# Shaping a minibinder for a Leifsonia bacteriocin

The target is a lactococcin 972 family bacteriocin from Leifsonia, possibly a single domain: MRIRGRIISTALAAGALTAGALLSAAPASAYVSYPEGGTWDYGNSGRTWSDYHHPSKLHRSTACNSYTCLRSADAARGSWSRASVAWTVTGNTWYYYNY

The starting binder has 94 residues: MSEEQFRALKAYLVRREREYLAAEGEQPSREFYAEVLRELLEENSAEDVEEFLDELEEEAAEPPEDEKEPKGSPELRREAYAWLKSIYREVRAQ

This is the structural model for those sequences.
């Protein structure tokens, strides 16, 4: 299994801003892993998201914040399921599911 | 910090987040979290708020209790709480 911590975005205006502004930027991170033979792409980048792809199974994904969870529509094999909700500091969770 | 106190402070933060999302429908800003932290400081000592933030970060690192718990990376939760702590440091520096 391979996990990529890929995108930790910094503010584009780092050269024009104080160090305090850079320290205050909301975190933005994405992970990719390959559970159960599929591809799971999830993280935070402005939103909390959970996307899942499986080549041979019907599947879905879910993203939660402290207020609600959004479950994706069921996705046919070979298609991506996608779910996202507003990012919150508490309560972020990510799921995938194969039928 | 007692478990009861930790839960009360966490419940306050969660309630404020939920109220914001219900009213605004969009992610809370850095300024929103700074205001929540100031509200906590009005009702609690700085030492207690600092202990709460440390315990919150430790909670994010704990493994799930059973197979039905979220499978996402605990690092993402830890990053969120570390960001909250950075906001606290700015609030205290003012």
């Amino acid at each position: 299994m391979r996990i990529r911590g890929r995108i930790i975005s910094t503010a584009l205006a780092a050269g024009a801003l104080t160090a305090g502004a850079l320290l205050s930027a909301a975190p933005a991170s994405a992970y990719v892993s390959y559970p159960e033979g599929g591809t799971w792409d999830y993280g935070n980048s402005g939103r909390t998201w959970s996307d899942y792809h499986h080549p041979s199974k019907l599947h879905r994904s879910t993203a939660c914040n402290s207020y609600t969870c959004l479950r994706s529509a069921d996705a046919a094999r070979g298609s991506w399921s996608r779910a996202s909700v507003a990012w919150t500091v508490t309560g972020n969770t990510w799921y995938y599911y194969n039928y | 910090m007692s478990e009861e106190q930790f839960r009360a402070l966490k419940a306050y933060l969660v309630r404020r987040e939920r109220e914001y999302l219900a009213a605004e429908g969009e992610q809370p800003s850095r300024e929103f979290y700074a205001e929540v932290l100031r509200e906590l400081l009005e009702e609690n000592s700085a030492e207690d708020v600092e202990e709460f933030l440390d315990e919150l970060e430790e909670e994010a690192a704990e493994p799930p209790e059973d197979e039905k718990e979220p499978k996402g990376s605990p690092e993402l939760r830890r990053e969120a709480y570390a960001w909250l702590k950075s906001i606290y440091r700015e609030v205290r520096a003012q």

The site combines the target's strand aromatics Tyr31, Tyr42 and Trp94 with its Ser24–Pro27 stretch and its loops at Ser66–Tyr67 and Ala86–Thr90. All structures and binding effects here come from computation, not experiment. Each step mutates the baseline, the best binder so far.

## 1. L76A

Binder Leu76, in helix 4, rests against target Ser29, Tyr31, Tyr42, Gly43 and Trp94. Which way does L76A shift predicted affinity?

Downward. Alanine keeps target Tyr31 and Trp94 but no longer reaches Tyr42, probably leaving this aromatic patch underfilled.

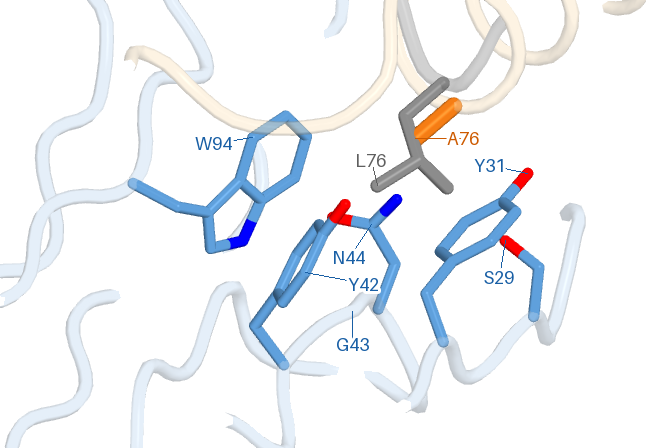
L76A beside target Tyr31, Tyr42 and Trp94, with the old side chain gray, the new orange and target residues blue. These views use one predicted model apiece and draw its polar contacts as dashes; the text counts only contacts that most of the models share.

## 2. Q27P

Binder Gln27, in a loop, lies against target Trp87. What does Q27P do to modelled binding?

It strengthens it, and this becomes the baseline. Proline meets target Ala86 instead; a compact residue may fit here more easily than a long polar one.

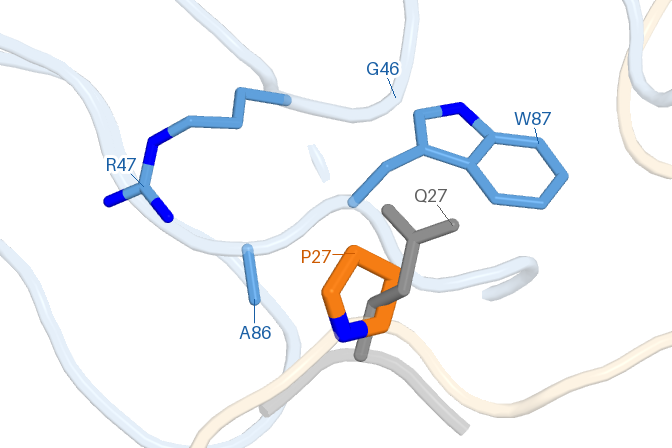
Q27P near target Ala86 and Trp87.

## 3. L76R

Binder Leu76 still covers the target's aromatic patch. True or false: L76R is predicted to favor binding.

False; it strongly disfavors it. Arginine touches target Tyr31, Tyr42 and Trp94, but binder Arg18 and Glu79 lose hydrogen bonds to target Tyr67 and Ser29. This pose may accommodate the long, charged side chain poorly.

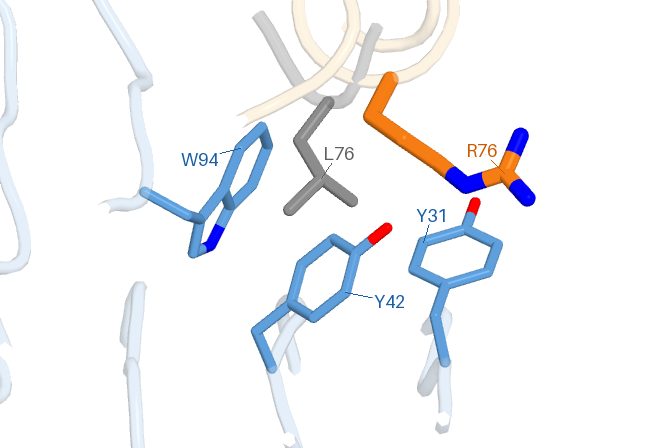
L76R among target Tyr31, Tyr42 and Trp94.

## 4. R18S+L21I

In binder helix 1, Arg18 hydrogen-bonds to the backbone of target Ser66 and Tyr67, while Leu21 touches target Tyr67 and Thr88. Following R18S+L21I, how does predicted binding compare with the baseline?

It is worse. Serine keeps target Tyr67 but loses both bonds, and isoleucine trades target Thr88 for Ala86. Shorter reach may matter, though neither mutation is tested alone.

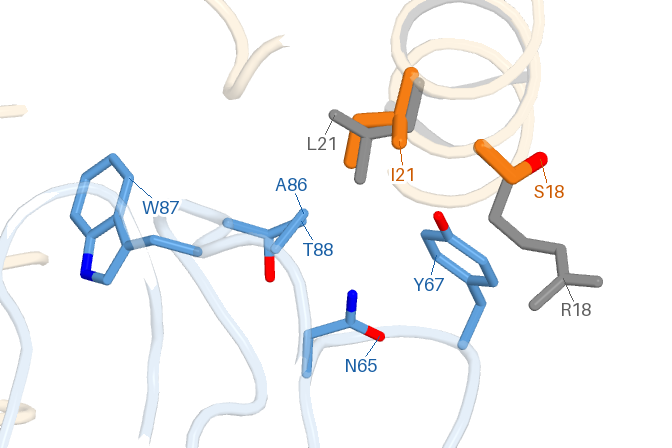
R18S+L21I near target Tyr67, Ala86 and Thr88.

## 5. L76F+E90A

Binder Leu76 sits among the target's aromatics; binder Glu90 has no lasting contact. Is the interaction likely to be reinforced by L76F+E90A?

No, it is likely much undermined. Phenylalanine gains target Asn44 and Trp87 but leaves Tyr42, which also loses its hydrogen bond to binder Ser73. Ala90 stays off the interface, so the rigid ring is the likelier cause.

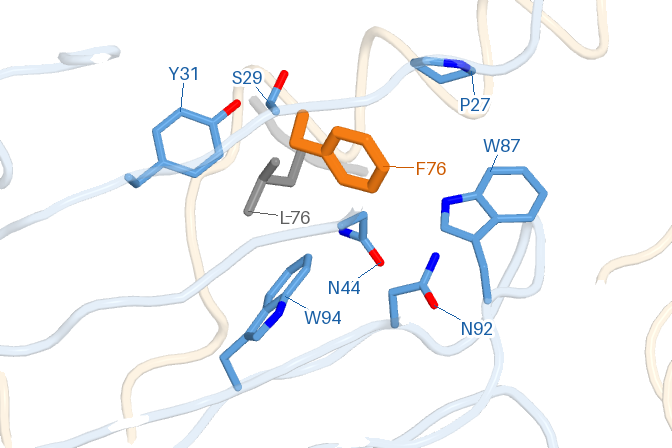
L76F near target Tyr31, Asn44, Trp87 and Trp94.

## 6. R18N+R30K+Y33Q+A80E

Binder Arg18, Arg30 and Tyr33 hydrogen-bond to the target's Ser66–Tyr67, Ser24 and Val89 respectively; binder Ala80 nestles against target Trp87 and Val89. Is R18N+R30K+Y33Q+A80E a predicted improvement or regression?

A large regression, with no reliable placement of the binder. Burying glutamate against nonpolar residues could be costly, but blame cannot be assigned.

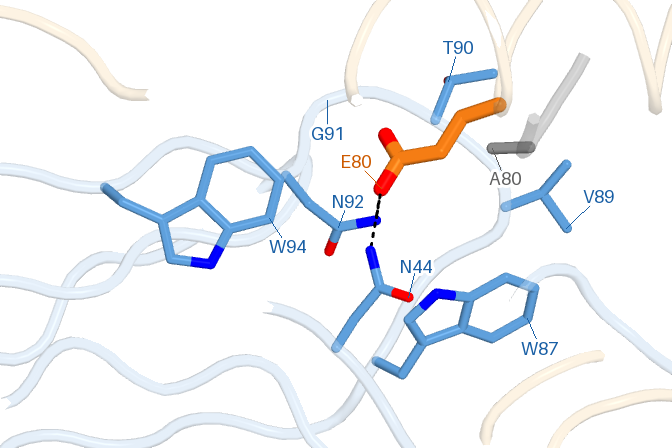
A80E near target Trp87 and Val89.

## 7. E17A+E26D+L76W+L84I

Binder Glu17 hydrogen-bonds to target Ser66, Val89 and Thr90. Binder Glu26 grazes target Ala86, Leu76 covers the aromatic patch, and Leu84 touches target Val89. Where does E17A+E26D+L76W+L84I send predicted affinity?

Sharply downward. The modelled complex is too uncertain to read contacts from. Removing Glu17's polar group and crowding position 76 are both plausible causes.

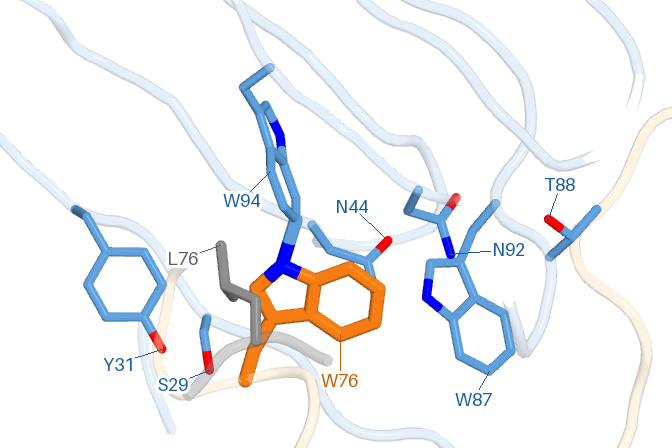
L76W near target Tyr31, Trp87 and Trp94.

## 8. P27G

Binder Pro27 leans on target Ala86. What does P27G do to computed binding?

Nothing notable, and proline stays. Glycine only brushes target Ala86 and Trp87, suggesting that step 2 owes more to removing glutamine than to proline's rigidity.

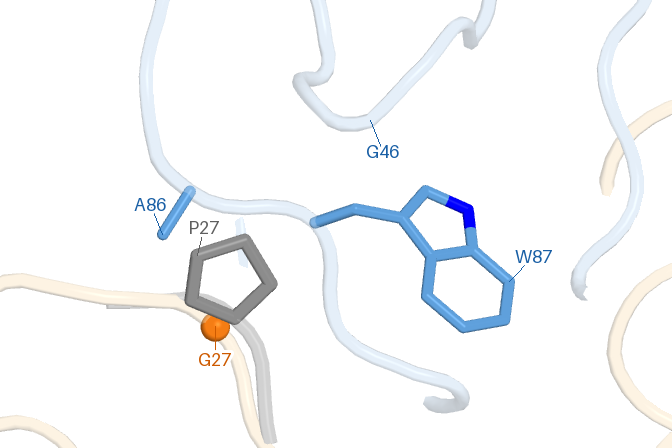
P27G near target Ala86 and Trp87.

## 9. G72V

Binder Gly72, in a loop, skims target Trp40, Tyr42 and Trp94. True or false: G72V is expected to favor binding.

False; it disfavors it. Valine just grazes target Thr93, and binder Ser73 loses its backbone bond to target Tyr42. A branched side chain probably displaces the loop.

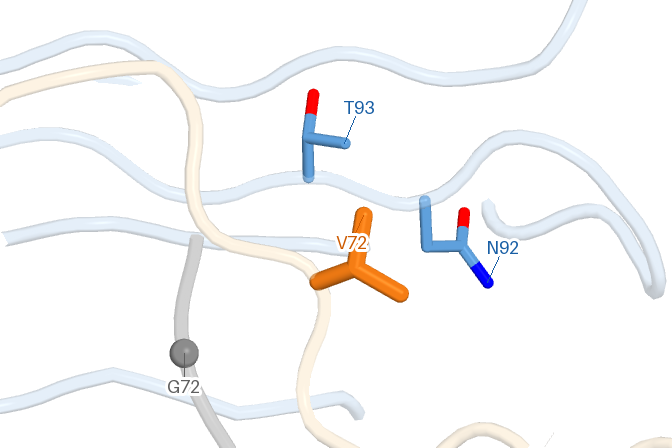
G72V near target Asn92 and Thr93.

## 10. V14F+R18T+L21F+E79F

Binder Val14 touches target Thr90, and binder Arg18 and Leu21 flank target Tyr67. Binder Glu79 touches target Pro27 and hydrogen-bonds to Ser29. After V14F+R18T+L21F+E79F, how does modelled binding compare?

It is far worse. The new rings find contacts, but the binder shifts, its Thr18 hardly reaches target Tyr67, and its Glu17 stops bonding to target Thr90. The combined bulk may unseat helix 1.

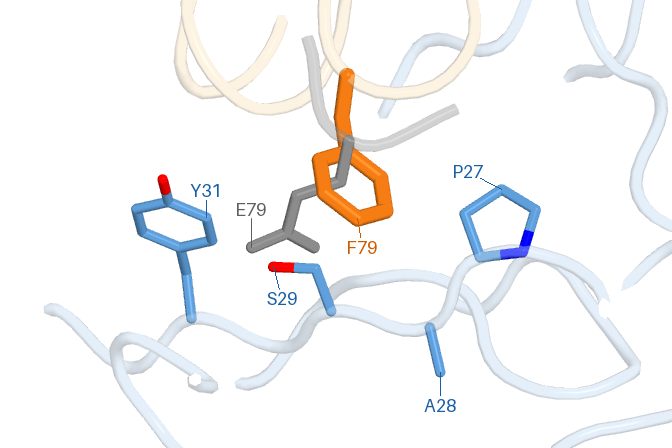
E79F near target Pro27, Ala28 and Ser29.

## 11. P70H+L76A+E79A+W83F

Binder Pro70 touches target Trp40 and Tyr96, Leu76 the aromatic patch, and Glu79 target Pro27 and Ser29. Binder Trp83 spans target Ala25–Pro27, Trp87 and Val89, hydrogen-bonding to the Ser24–Ala25 backbone. Is P70H+L76A+E79A+W83F likely to reinforce the interaction?

No, it likely weakens it greatly. His70 keeps only target Tyr96, both alanines shed contacts, and Phe83, lacking the indole NH, loses the backbone bonds and target Val89. These losses probably add up.

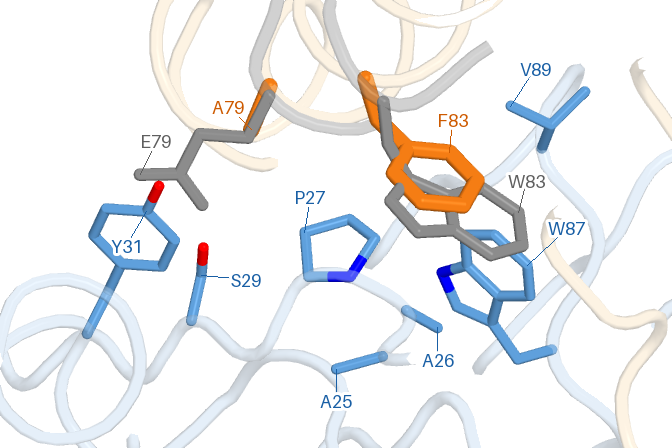
W83F+E79A near target Ala25, Pro27, Ser29 and Trp87.

## 12. Y33F+E79P

Binder Tyr33, in helix 2, hydrogen-bonds to the backbone of target Val89, and binder Glu79 to target Ser29. Is Y33F+E79P a predicted improvement or regression?

An improvement, and the new baseline. Both bonds disappear, but Phe33 contacts target Trp87 and Val89, while binder Pro79 rests on target Pro27. Nonpolar packing may outweigh those bonds, though the credit cannot be divided.

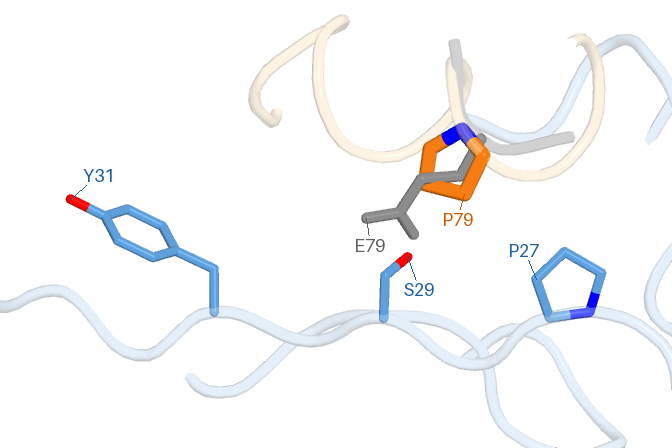
E79P near target Pro27, Ser29 and Tyr31.

## 13. K10A+V14T+P70H+L76R

Binder Lys10 grazes target Thr90, Val14 touches target Ser66, Pro70 meets target Tyr96, and Leu76 covers the aromatic patch. Which way does K10A+V14T+P70H+L76R move predicted affinity?

Upward, and all four mutations are kept. The pose shifts and Ala10 has no stable contact. Thr14 hydrogen-bonds to target Ser66, His70 to target Glu36 and, backbone to backbone, Tyr96. Arg76 lies against target Tyr31 and Trp94 and bonds to Tyr42. Since L76R alone scores poorly in step 3, its fit probably depends on the altered surroundings.

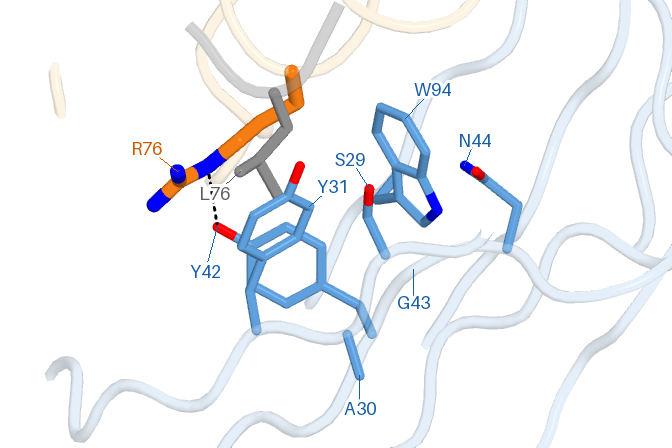
L76R among target Tyr31, Tyr42 and Trp94.

## 14. H70S+R76D+R77Y+Y81H

Binder His70 holds target Glu36 and Tyr96, Arg76 the aromatic patch, Arg77 target Gly91, Asn92 and Trp94, and Tyr81 target Thr90. What does H70S+R76D+R77Y+Y81H do to predicted binding?

It weakens it greatly. The binder moves: Ser70 bonds to target Arg60, Tyr77 to target Gly91, and Asp76 and His81 largely disengage. Losing both arginines from target Trp94 may contribute, as their flat, charged ends suit aromatic rings.

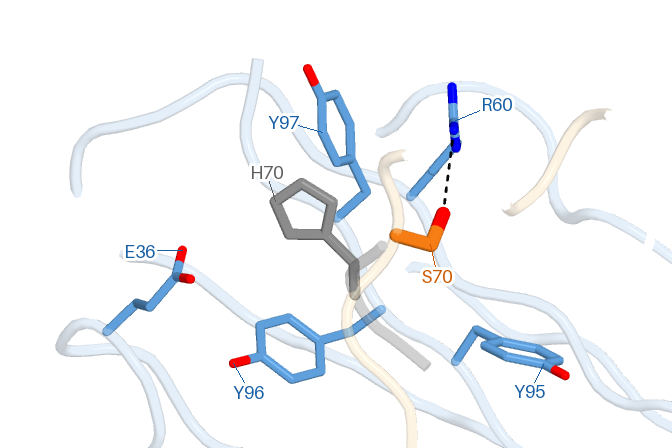
H70S near target Glu36, Arg60 and Tyr95.

## 15. A80M

Binder Ala80 tucks against target Trp87 and Val89. True or false: A80M is predicted to favor binding.

False; it disfavors it. Methionine adds target Pro27 and Asn44, but binder Arg77 loses its bond to target Asn92. The extra bulk probably nudges helix 4 out of place.

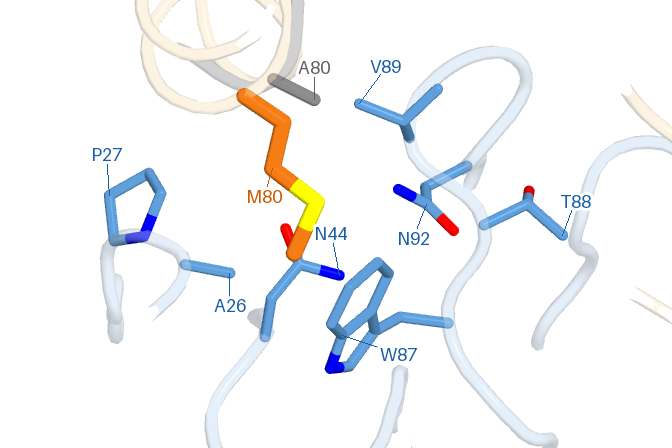
A80M near target Pro27, Asn44, Trp87 and Val89.

## 16. F33N

Binder Phe33 also contacts target Trp87 and Val89. Following F33N, how does computed binding compare with the baseline?

It is worse. Asparagine scarcely reaches target Val89, and is probably too short and polar to cover this hydrophobic spot.

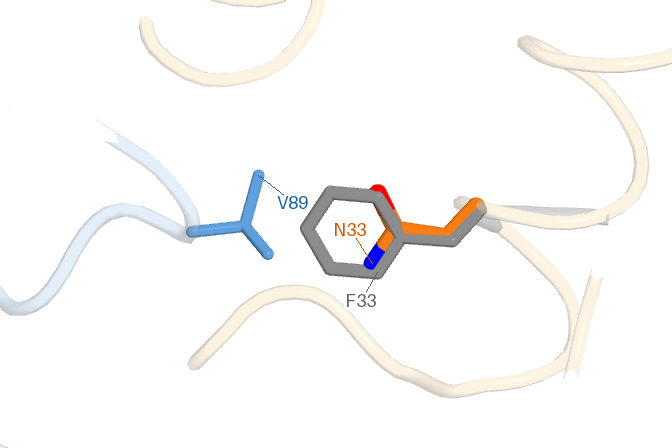
F33N beside target Val89.

## What does this target want?

The best design comes from step 13 and carries K10A+V14T+Q27P+Y33F+P70H+L76R+E79P. It has a confidently modelled interface and is predicted to bind far better than the start.

Its sequence is: MSEEQFRALAAYLTRREREYLAAEGEPPSREFFAEVLRELLEENSAEDVEEFLDELEEEAAEPPEDEKEHKGSPERRRPAYAWLKSIYREVRAQ

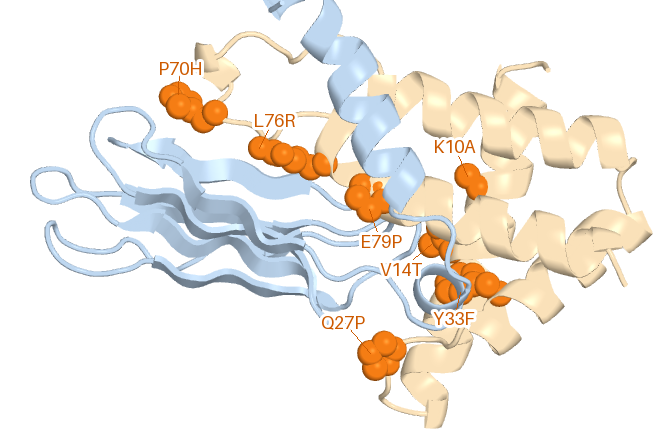
The final complex, with the target pale blue, the binder pale orange and mutated side chains as orange spheres.

The predictions favor nonpolar cover for target Trp87 and Val89: an aromatic at binder position 33 and a small residue at 80, alongside Trp83 and Leu84. They also favor proline or glycine at binder position 27, and glycine at 72, whose backbone pairs with target Trp94.

The target's aromatic patch takes leucine at binder position 76 in the earlier pose, or arginine in the later one, beside binder Arg77. Binder Thr14, Glu17 and His70 supply hydrogen bonds and Pro79 covers target Pro27, though none is tested alone.

The predictions discourage bulk at binder positions 72 and 80, a short polar residue at 33 and alanine at 76. Combinations that shorten binder Arg18 or put a ring at 76 also fare poorly.